Fitting a minibinder to a TfoX N-terminal domain

The site on this bacterial TfoX N-terminal domain-containing protein posed a problem of mixed chemistry. Methionines and aromatic rings lay beside lysines and arginines, so a partner had to cover greasy surface while accommodating positive charge. All structures and binding outcomes here came from a computer model, and none was measured in an experiment.

The target sequence: MAYDEALANRVRAALGDTRPVQEKRMFGGLVFMVRGKMCVSVGKERIMCRIDPAIHDAALECKGCRTVIMGGRSYCGYVYIDAEVVRGKRRLDYWVRLALDYNGR

The starting binder, a helical protein of 79 residues: MSEELEKLWEEFIKEGEELLKEHLSSEEEQDYKIVAFSFFEEIYEDGIPKEKIAEYIRKYYGEDGEKYVKMFEEMIANQ

The predicted pose of the binder on its target:
Amino acid sequence: MAYDEALANRVRAALGDTRPVQEKRMFGGLVFMVRGKMCVSVGKERIMCRIDPAIHDAALECKGCRTVIMGGRSYCGYVYIDAEVVRGKRRLDYWVRLALDYNGR
Amino acid sequence: MSEELEKLWEEFIKEGEELLKEHLSSEEEQDYKIVAFSFFEEIYEDGIPKEKIAEYIRKYYGEDGEKYVKMFEEMIANQ
Repeated sequence: MAYDEALANRVRAALGDTRPVQEKRMFGGLVFMVRGKMCVSVGKERIMCRIDPAIHDAALECKGCRTVIMGGRSYCGYVYIDAEVVRGKRRLDYWVRLALDYNGR
Repeated sequence: MSEELEKLWEEFIKEGEELLKEHLSSEEEQDYKIVAFSFFEEIYEDGIPKEKIAEYIRKYYGEDGEKYVKMFEEMIANQ
């Protein structure tokens, strides 16, 4: 799998340059690490955002947002967002800001 | 497996070996696991055989290998 480079460029721009961001390639994807923690990752047709678990249920009310589920376990505070949903700058900025706000706590 | 998939697999292995050299026992182990498995799912969807991915998981996660193989297999079985 080759991660969506155009989407990764947009995430990079949305993260800005106000704090250290480290990018790591992992198993064909790209992870944006902020303050040594996963913040946003980019795959082929989606991003994953680490958000405040307290707002997880509210975040699911947005179309194209879904809980990360692995091996039957739901991971509160981790959401997938379909690339189609964040095609516009405003929508992408919203999710990146949520992830940055959580990362800063 | 096609020539394109074999090249993709080789890149995957190289990236994983570099990550493991970074000492994956850091305090952020849950984040790294969740992110890694999200990408394992995507390369499986691209056509990498689940048996190859499982063999990789066993080899590079050591004592936790069978636990993580079970997690991976359950994840893709729910598709």

Each mutant was built from the best design so far, called the parent, and compared with it.

The first mutant carried p.Ser38Gln in the binder's second helix, where serine hydrogen-bonded to the target's Arg46 and lay against its Tyr80. Predicted binding was about the same, and the parent stayed. Glutamine touched both residues but moved the hydrogen bond to Tyr80, perhaps an even trade.

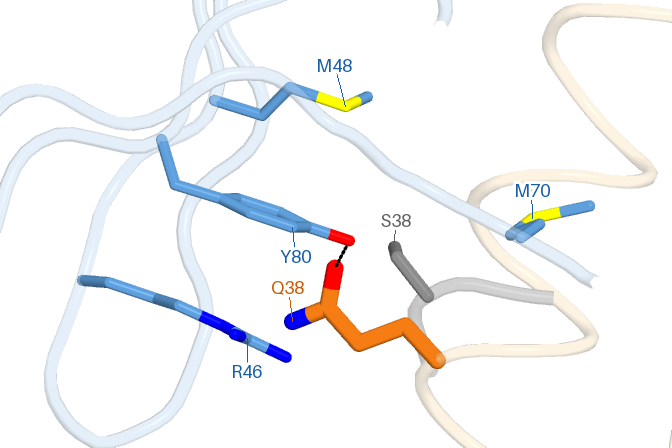
The p.Ser38Gln edit near the target's Arg46 and Tyr80, with the old side chain gray, the new one orange and target residues blue. Dashes in these pictures mark polar contacts in a single prediction; some don't hold up in repeat predictions, and the text doesn't count them.

In the same helix, p.Gln30Leu replaced a glutamine that hydrogen-bonded to the target's Tyr78. This was predicted to leave binding essentially unchanged and was not kept. Leucine only grazed the target's Tyr75 and Tyr78, suggesting that the original bond contributed little.

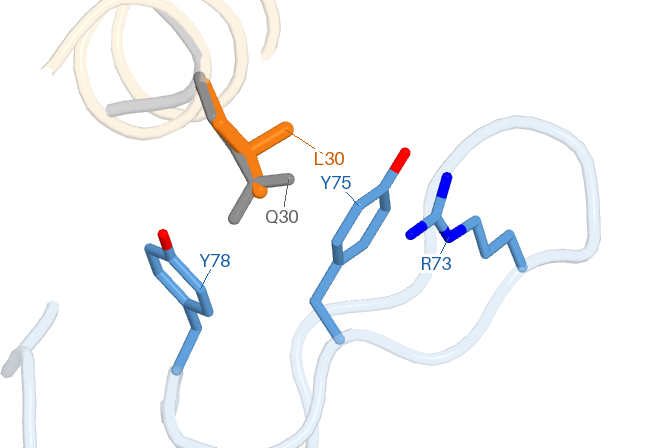
The p.Gln30Leu edit beside the target's Arg73, Tyr75 and Tyr78.

Leu19, in the binder's first helix, rested on the target's Met26 and Phe27 before p.Leu19Arg. The mutant was expected to bind about as well as the parent, which was retained. Arginine lay against the target's Lys24, putting positive charges close together. The contacts did not explain why this was tolerated.

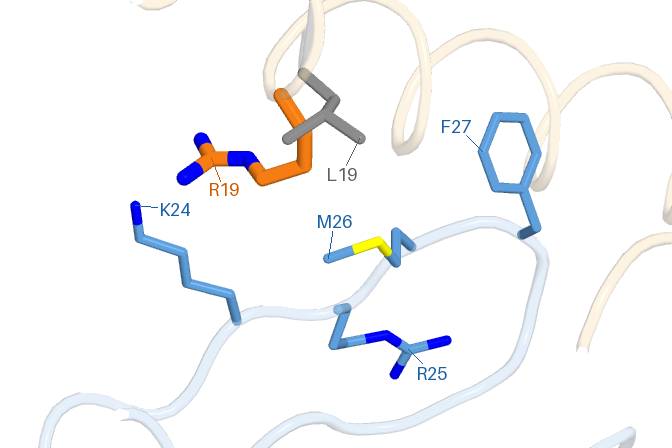
The p.Leu19Arg edit with the target's Lys24, Met26 and Phe27.

Next, p.Tyr56Phe came with p.Lys67Glu. Tyr56, in the binder's third helix, touched the target's Phe27, while Lys67, in the fourth, had no lasting target contact. The pair was predicted to strengthen binding, and the mutant became the parent. Phenylalanine kept the ring contact, and glutamate found no regular partner. Shedding a hydroxyl may have suited the greasy neighbor, or added negative charge may have suited the basic site, but the effects could not be separated.

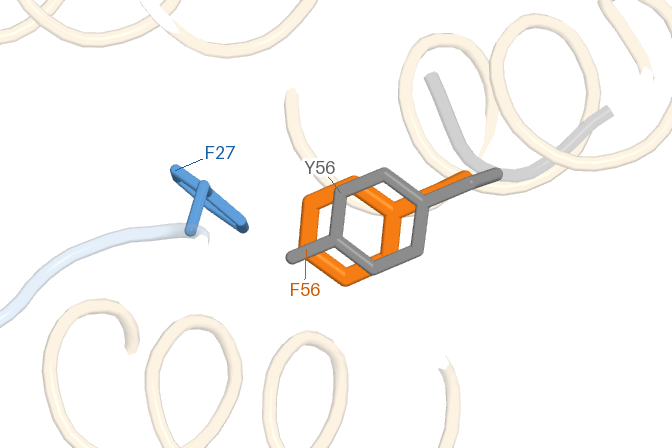
The p.Tyr56Phe edit beside the target's Phe27.

The edits p.Glu28His and p.Ile34Trp both fell in the second helix. Glu28 brushed the target's Gly36, and Ile34 nestled among its Met48, Met70, Tyr75 and Tyr78. Predicted binding was weaker, so both were dropped. Histidine reached the target's Lys37, while tryptophan retained only Met70 and Tyr75. The large ring may have fitted poorly, though losing an acid could also have mattered.

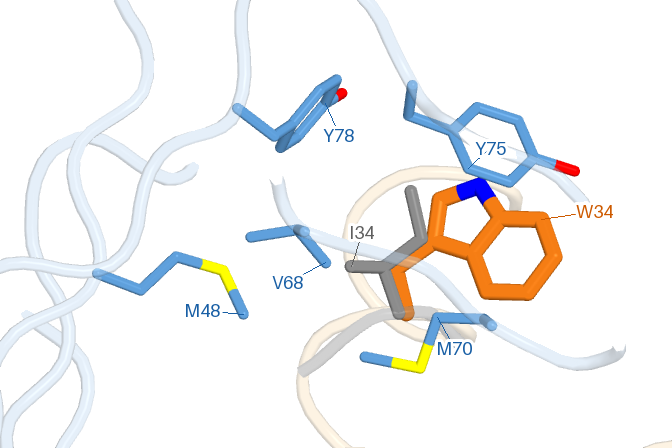
The p.Ile34Trp edit among the target's Met48, Met70, Tyr75 and Tyr78.

Another mutant combined p.Glu27Gln and p.Phe39Leu in that helix. The binder's Glu27 formed a salt bridge with the target's Arg50, and its Phe39 sat against the target's Met1, Met26, Phe27, Gly29, Val31 and Val42. This was expected to be a weaker binder and was set aside. Glutamine barely reached the target's Arg50 and Tyr78, and leucine kept only Met26, Phe27 and Gly29. Either the lost charge or the reduced packing could have been responsible.

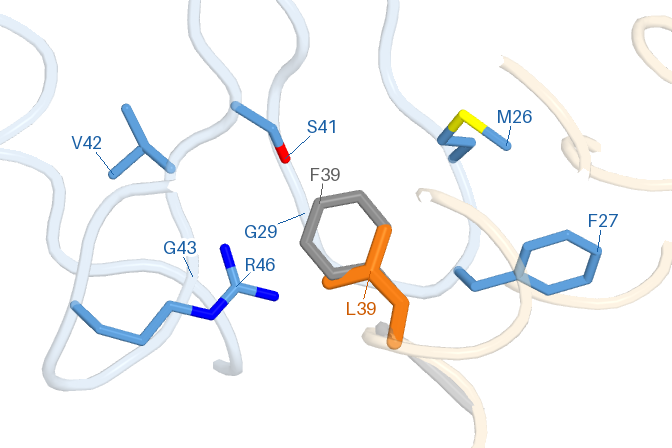
The p.Phe39Leu edit near the target's Met26, Phe27, Gly29 and Val42.

With p.Phe39Asn and p.Phe40Leu, the binder exchanged the ring in that hydrophobic pocket and an adjacent ring that touched the target's Phe27. The edits were predicted to weaken binding and were not retained. Asparagine hydrogen-bonded to the backbone of the target's Phe27, and leucine made no consistent contact. A polar bond apparently could not replace the combined packing.

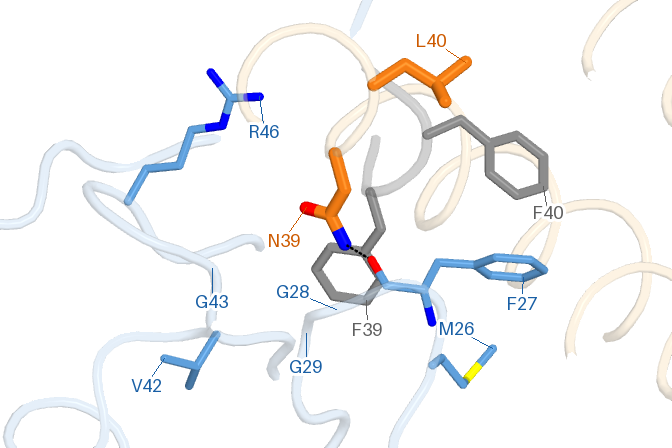
The p.Phe39Asn and p.Phe40Leu edits around the target's Met26, Phe27 and Val42.

On its own, p.Glu22Gly removed a first-helix side chain that formed a salt bridge with the target's Lys24. Predicted binding was far weaker, and the parent stood. Glycine had no stable contact, and the binder sat differently on the target. The bridge may have helped position it, although glycine's tendency to loosen helices offered another explanation.

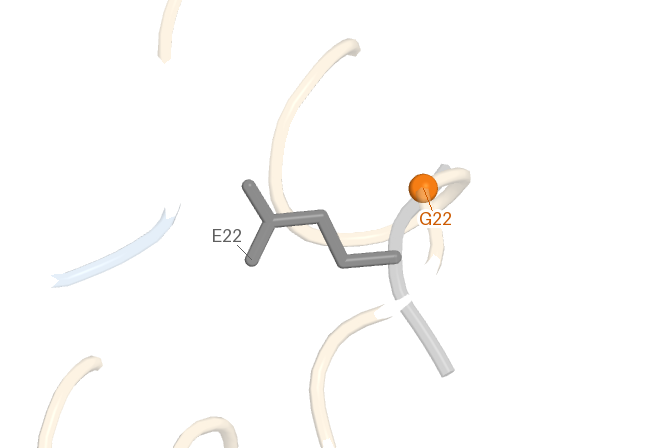
The p.Glu22Gly edit with the parent overlaid on the mutant's pose and no target residue near enough to draw.

Then p.Phe39Leu was tried alone, again replacing the ring that spanned the target's pocket from Met26 to Val42. The mutant was expected to be a much weaker binder and was discarded. Leucine again missed the target's Met1, Val31 and Val42, suggesting that hydrophobicity was insufficient without the ring's shape and reach. The contacts did not reveal why the loss had been milder alongside p.Glu27Gln.

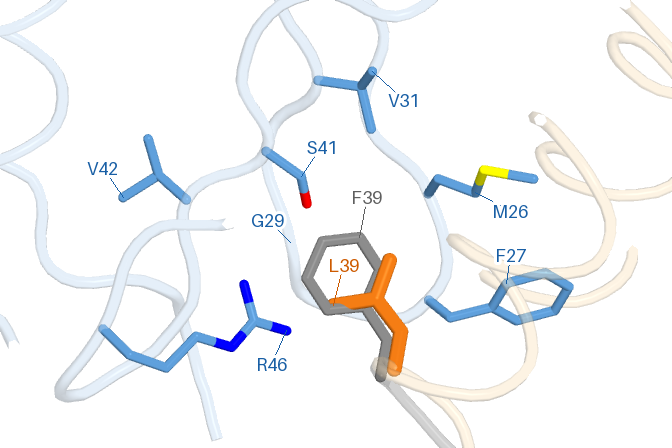
The p.Phe39Leu edit with the target's Met26, Phe27, Val31 and Val42.

The pair p.Glu27Leu and p.Phe39Asp changed the acid bridging to the target's Arg50 and the same pocket-filling ring. It was predicted to weaken binding greatly and went no further. The model could not place the binder reliably, so no new contacts could be read. Burying a carboxylate in a greasy pocket would probably be costly, and the salt bridge was forfeited too.

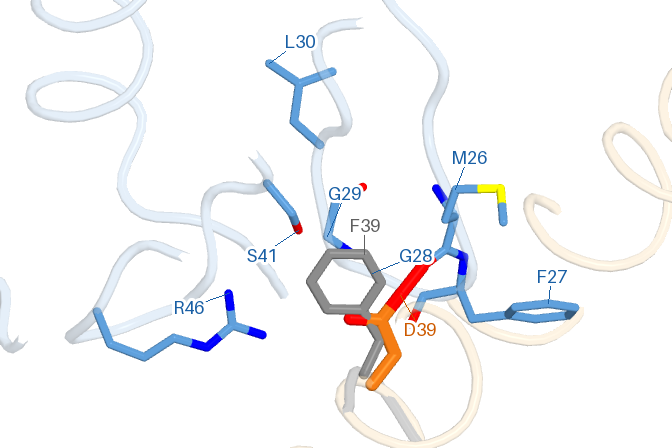
The p.Phe39Asp edit near the target's Met26, Phe27 and Arg46.

One edit in each of the first two helices followed, p.Glu15Val and p.Glu42Thr. The binder's Glu15 lay along the target's Arg25 and Met26 and hydrogen-bonded to the backbone of its Phe27 and Gly28. The binder's Glu42 touched the target's Met1, bonded to its Lys44 backbone and paired with its Arg46. Predicted binding was much weaker, so the parent remained. No trustworthy placement emerged. The short, uncharged replacements probably could not reproduce those polar links, though neither could be singled out.

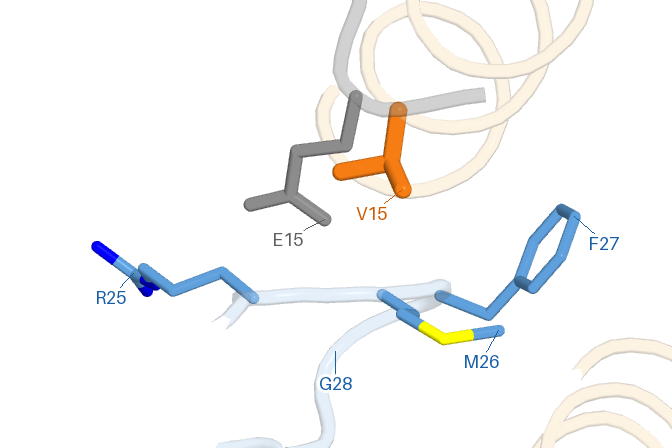
The p.Glu15Val edit beside the target's Arg25, Met26, Phe27 and Gly28.

With p.Phe39Trp, a larger aromatic replaced the ring lying against the target's Met26, Phe27, Val31 and Val42. The result was expected to be a weaker binder and was not adopted. Tryptophan touched the target's Phe27, Gly29 and Gly43 but lost the methionines and valines, suggesting that it was too bulky to settle in the same way.

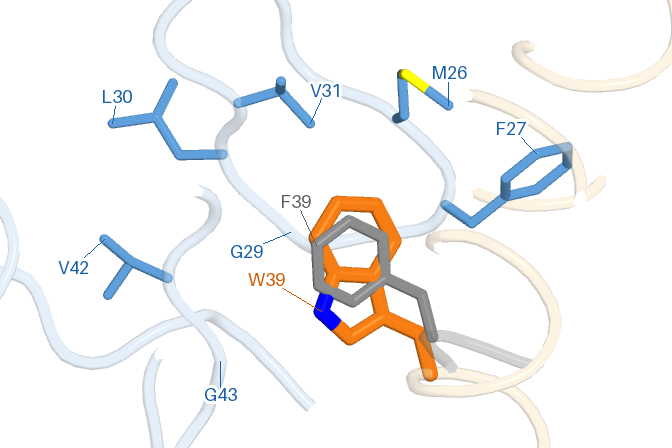
The p.Phe39Trp edit among the target's Phe27, Gly29, Val42 and Gly43.

The edit p.Asp31Ser shortened a second-helix residue that touched the target's Met38, formed a salt bridge with its Arg50 and hydrogen-bonded to its Tyr78. Predicted binding was stronger, making this the new parent. Serine kept the bond to Tyr78, while the binder's Glu28 now paired with Arg50. A small neutral group may have eased crowding among the binder's acids while a neighbor supplied the charge.

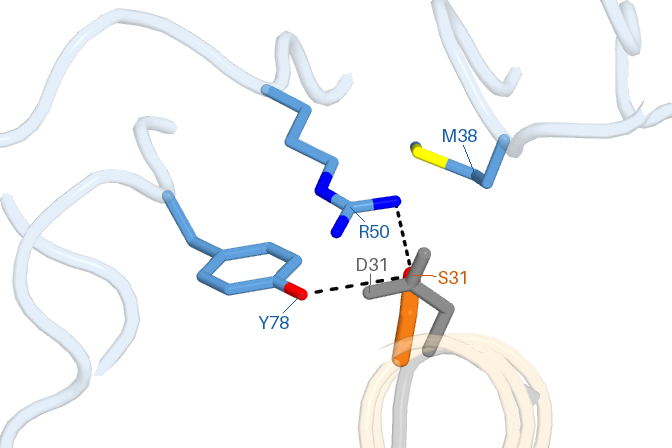
The p.Asp31Ser edit with the target's Met38, Arg50 and Tyr78.

On this parent came p.Phe39Thr and p.Asp46His. The binder's Phe39 contacted the target's Met26, Phe27, Gly29 and Val42, and its Asp46 formed a salt bridge with the target's Lys44. The combination was predicted to weaken binding sharply and was dropped. Threonine reached only Phe27, and histidine had no persistent partner. An underfilled pocket and a missing charge pair could both have contributed.

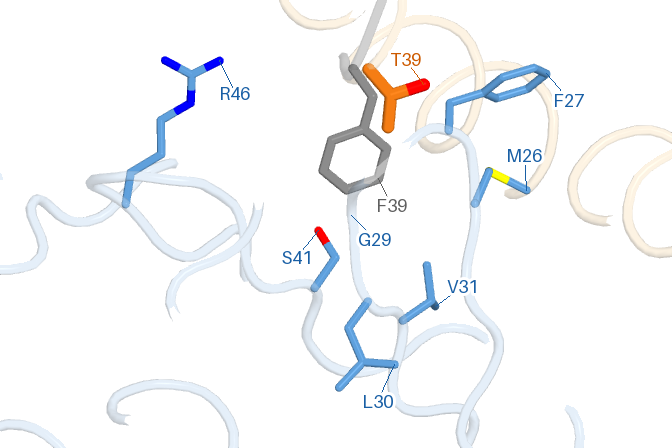
The p.Phe39Thr edit near the target's Met26, Phe27, Gly29 and Val31.

The edits p.Ile57Val and p.Met75Gln, in the third and fourth helices, changed residues that had no regular target contact in this parent. The mutant was expected to be a stronger binder, and both edits were carried forward. Valine stayed off the target, but glutamine hydrogen-bonded to the backbone of the target's Gly71. That bond may have secured the loop, though an effect of valine within the binder remained possible.

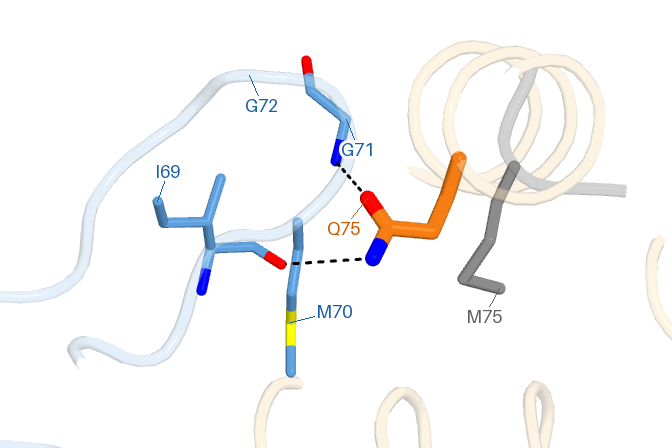
The p.Met75Gln edit beside the target's Met70 and Gly71.

Next, p.Phe56Leu replaced a ring touching the target's Phe27, and p.Gln75Met reverted the glutamine bonded to the target's Gly71. Predicted binding was weaker, and the parent was kept. Methionine lost the loop contact. Leucine still touched Phe27, but the binder's Trp9 and Ile43 no longer did. Either the missing bond or looser packing around that ring could have explained the result.

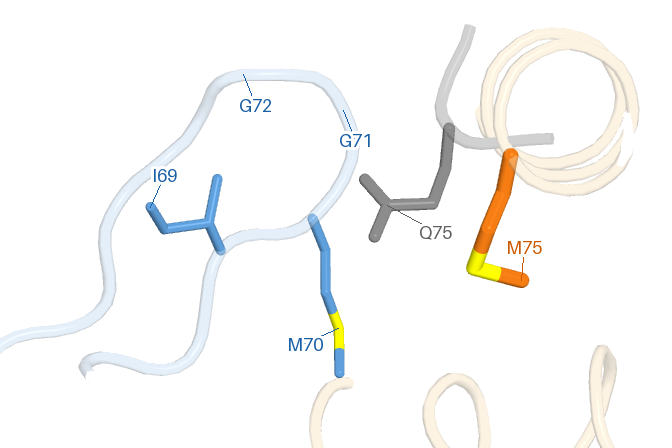
The p.Gln75Met edit near the target's Met70 and Gly71.

In the second helix, p.Phe37Met exchanged a ring resting on the target's Met70. It was predicted to strengthen binding and joined the parent. Methionine kept that contact, while the binder's Glu27 gained a hydrogen bond to the target's Tyr102, its Ser31 settled against the target's Tyr78 and its Met71 reached the target's Arg73. The flexible chain may have allowed a closer fit.

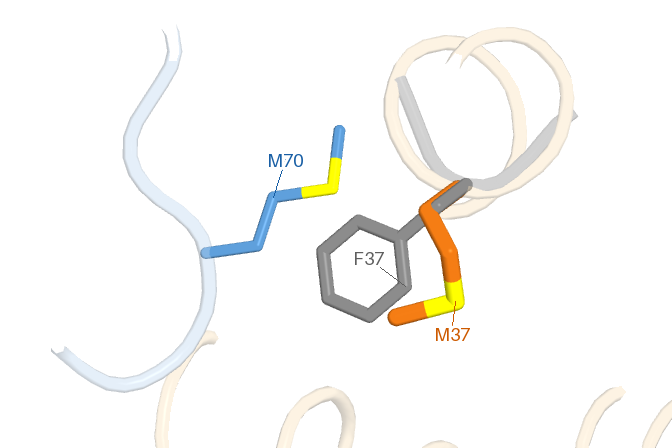
The p.Phe37Met edit beside the target's Met70.

Another pair was p.Ile13Glu and p.Glu29Tyr. Ile13, in the binder's first helix, only skimmed the target's Phe27, and Glu29, in the second, had no sustained target contact. The mutant was expected to be a stronger binder and became the parent. Neither new residue added a contact, and the binder's Glu27 lost its recent bond to the target's Tyr102, so the interface offered no clear explanation.

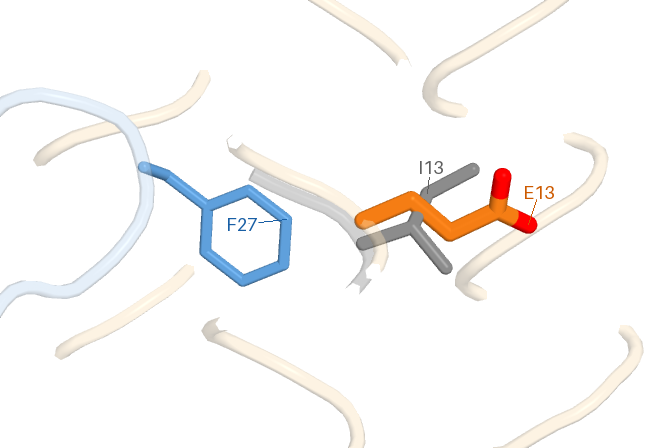
The p.Ile13Glu edit near the target's Phe27.

That mutant was the best design overall, with a confidently modelled interface and predicted binding far stronger than at the start. It carried p.Ile13Glu, p.Glu29Tyr, p.Asp31Ser, p.Phe37Met, p.Tyr56Phe, p.Ile57Val, p.Lys67Glu and p.Met75Gln.

Its sequence: MSEELEKLWEEFEKEGEELLKEHLSSEEYQSYKIVAMSFFEEIYEDGIPKEKIAEFVRKYYGEDGEEYVKMFEEQIANQ

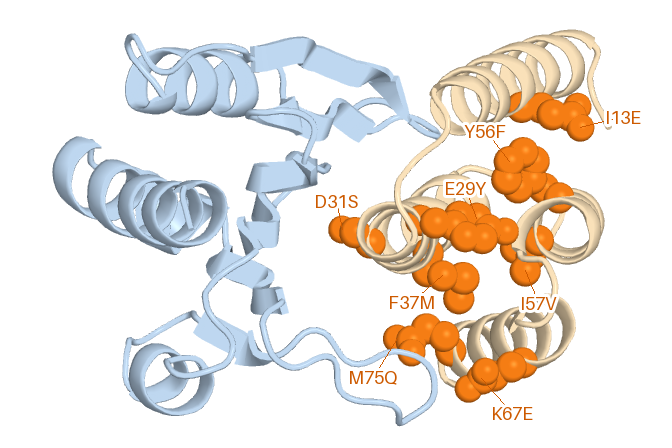
The final complex, with the target pale blue, the binder pale orange and side chains that differ from the start shown as orange spheres.

The predictions favored a hydrophobic center built on the binder's Phe39. Every mutant that replaced it had weaker predicted binding, and the single edits showed that neither leucine nor tryptophan matched it. The binder's Trp9, Phe12, Ala36, Phe40, Ile43 and Phe56 enclosed the target's Phe27. Nearby, the binder's Ile34 lay against the target's Tyr75 and Tyr78, and methionine was preferred to phenylalanine at binder position 37, facing the target's Met70.

Around that center, the predictions favored well-placed acids. The binder's Glu22 paired with the target's Lys24, Glu27 and Glu28 with its Arg50, Glu42 with its Arg46, Asp46 with its Lys44 and, in the final model, Glu67 with its Arg73. Of these, only Glu22 was tested alone. Neutral polar groups suited other spots, with serine preferred to aspartate at binder position 31 and, less certainly, glutamine at 75 reaching the target's backbone. Binder positions 19, 30 and 38 tolerated the replacements tried. The predictions argued against resizing Phe39 or placing glycine at 22 and, on the evidence of paired edits only, against tryptophan at 34 or removing Glu15 and Glu42 together.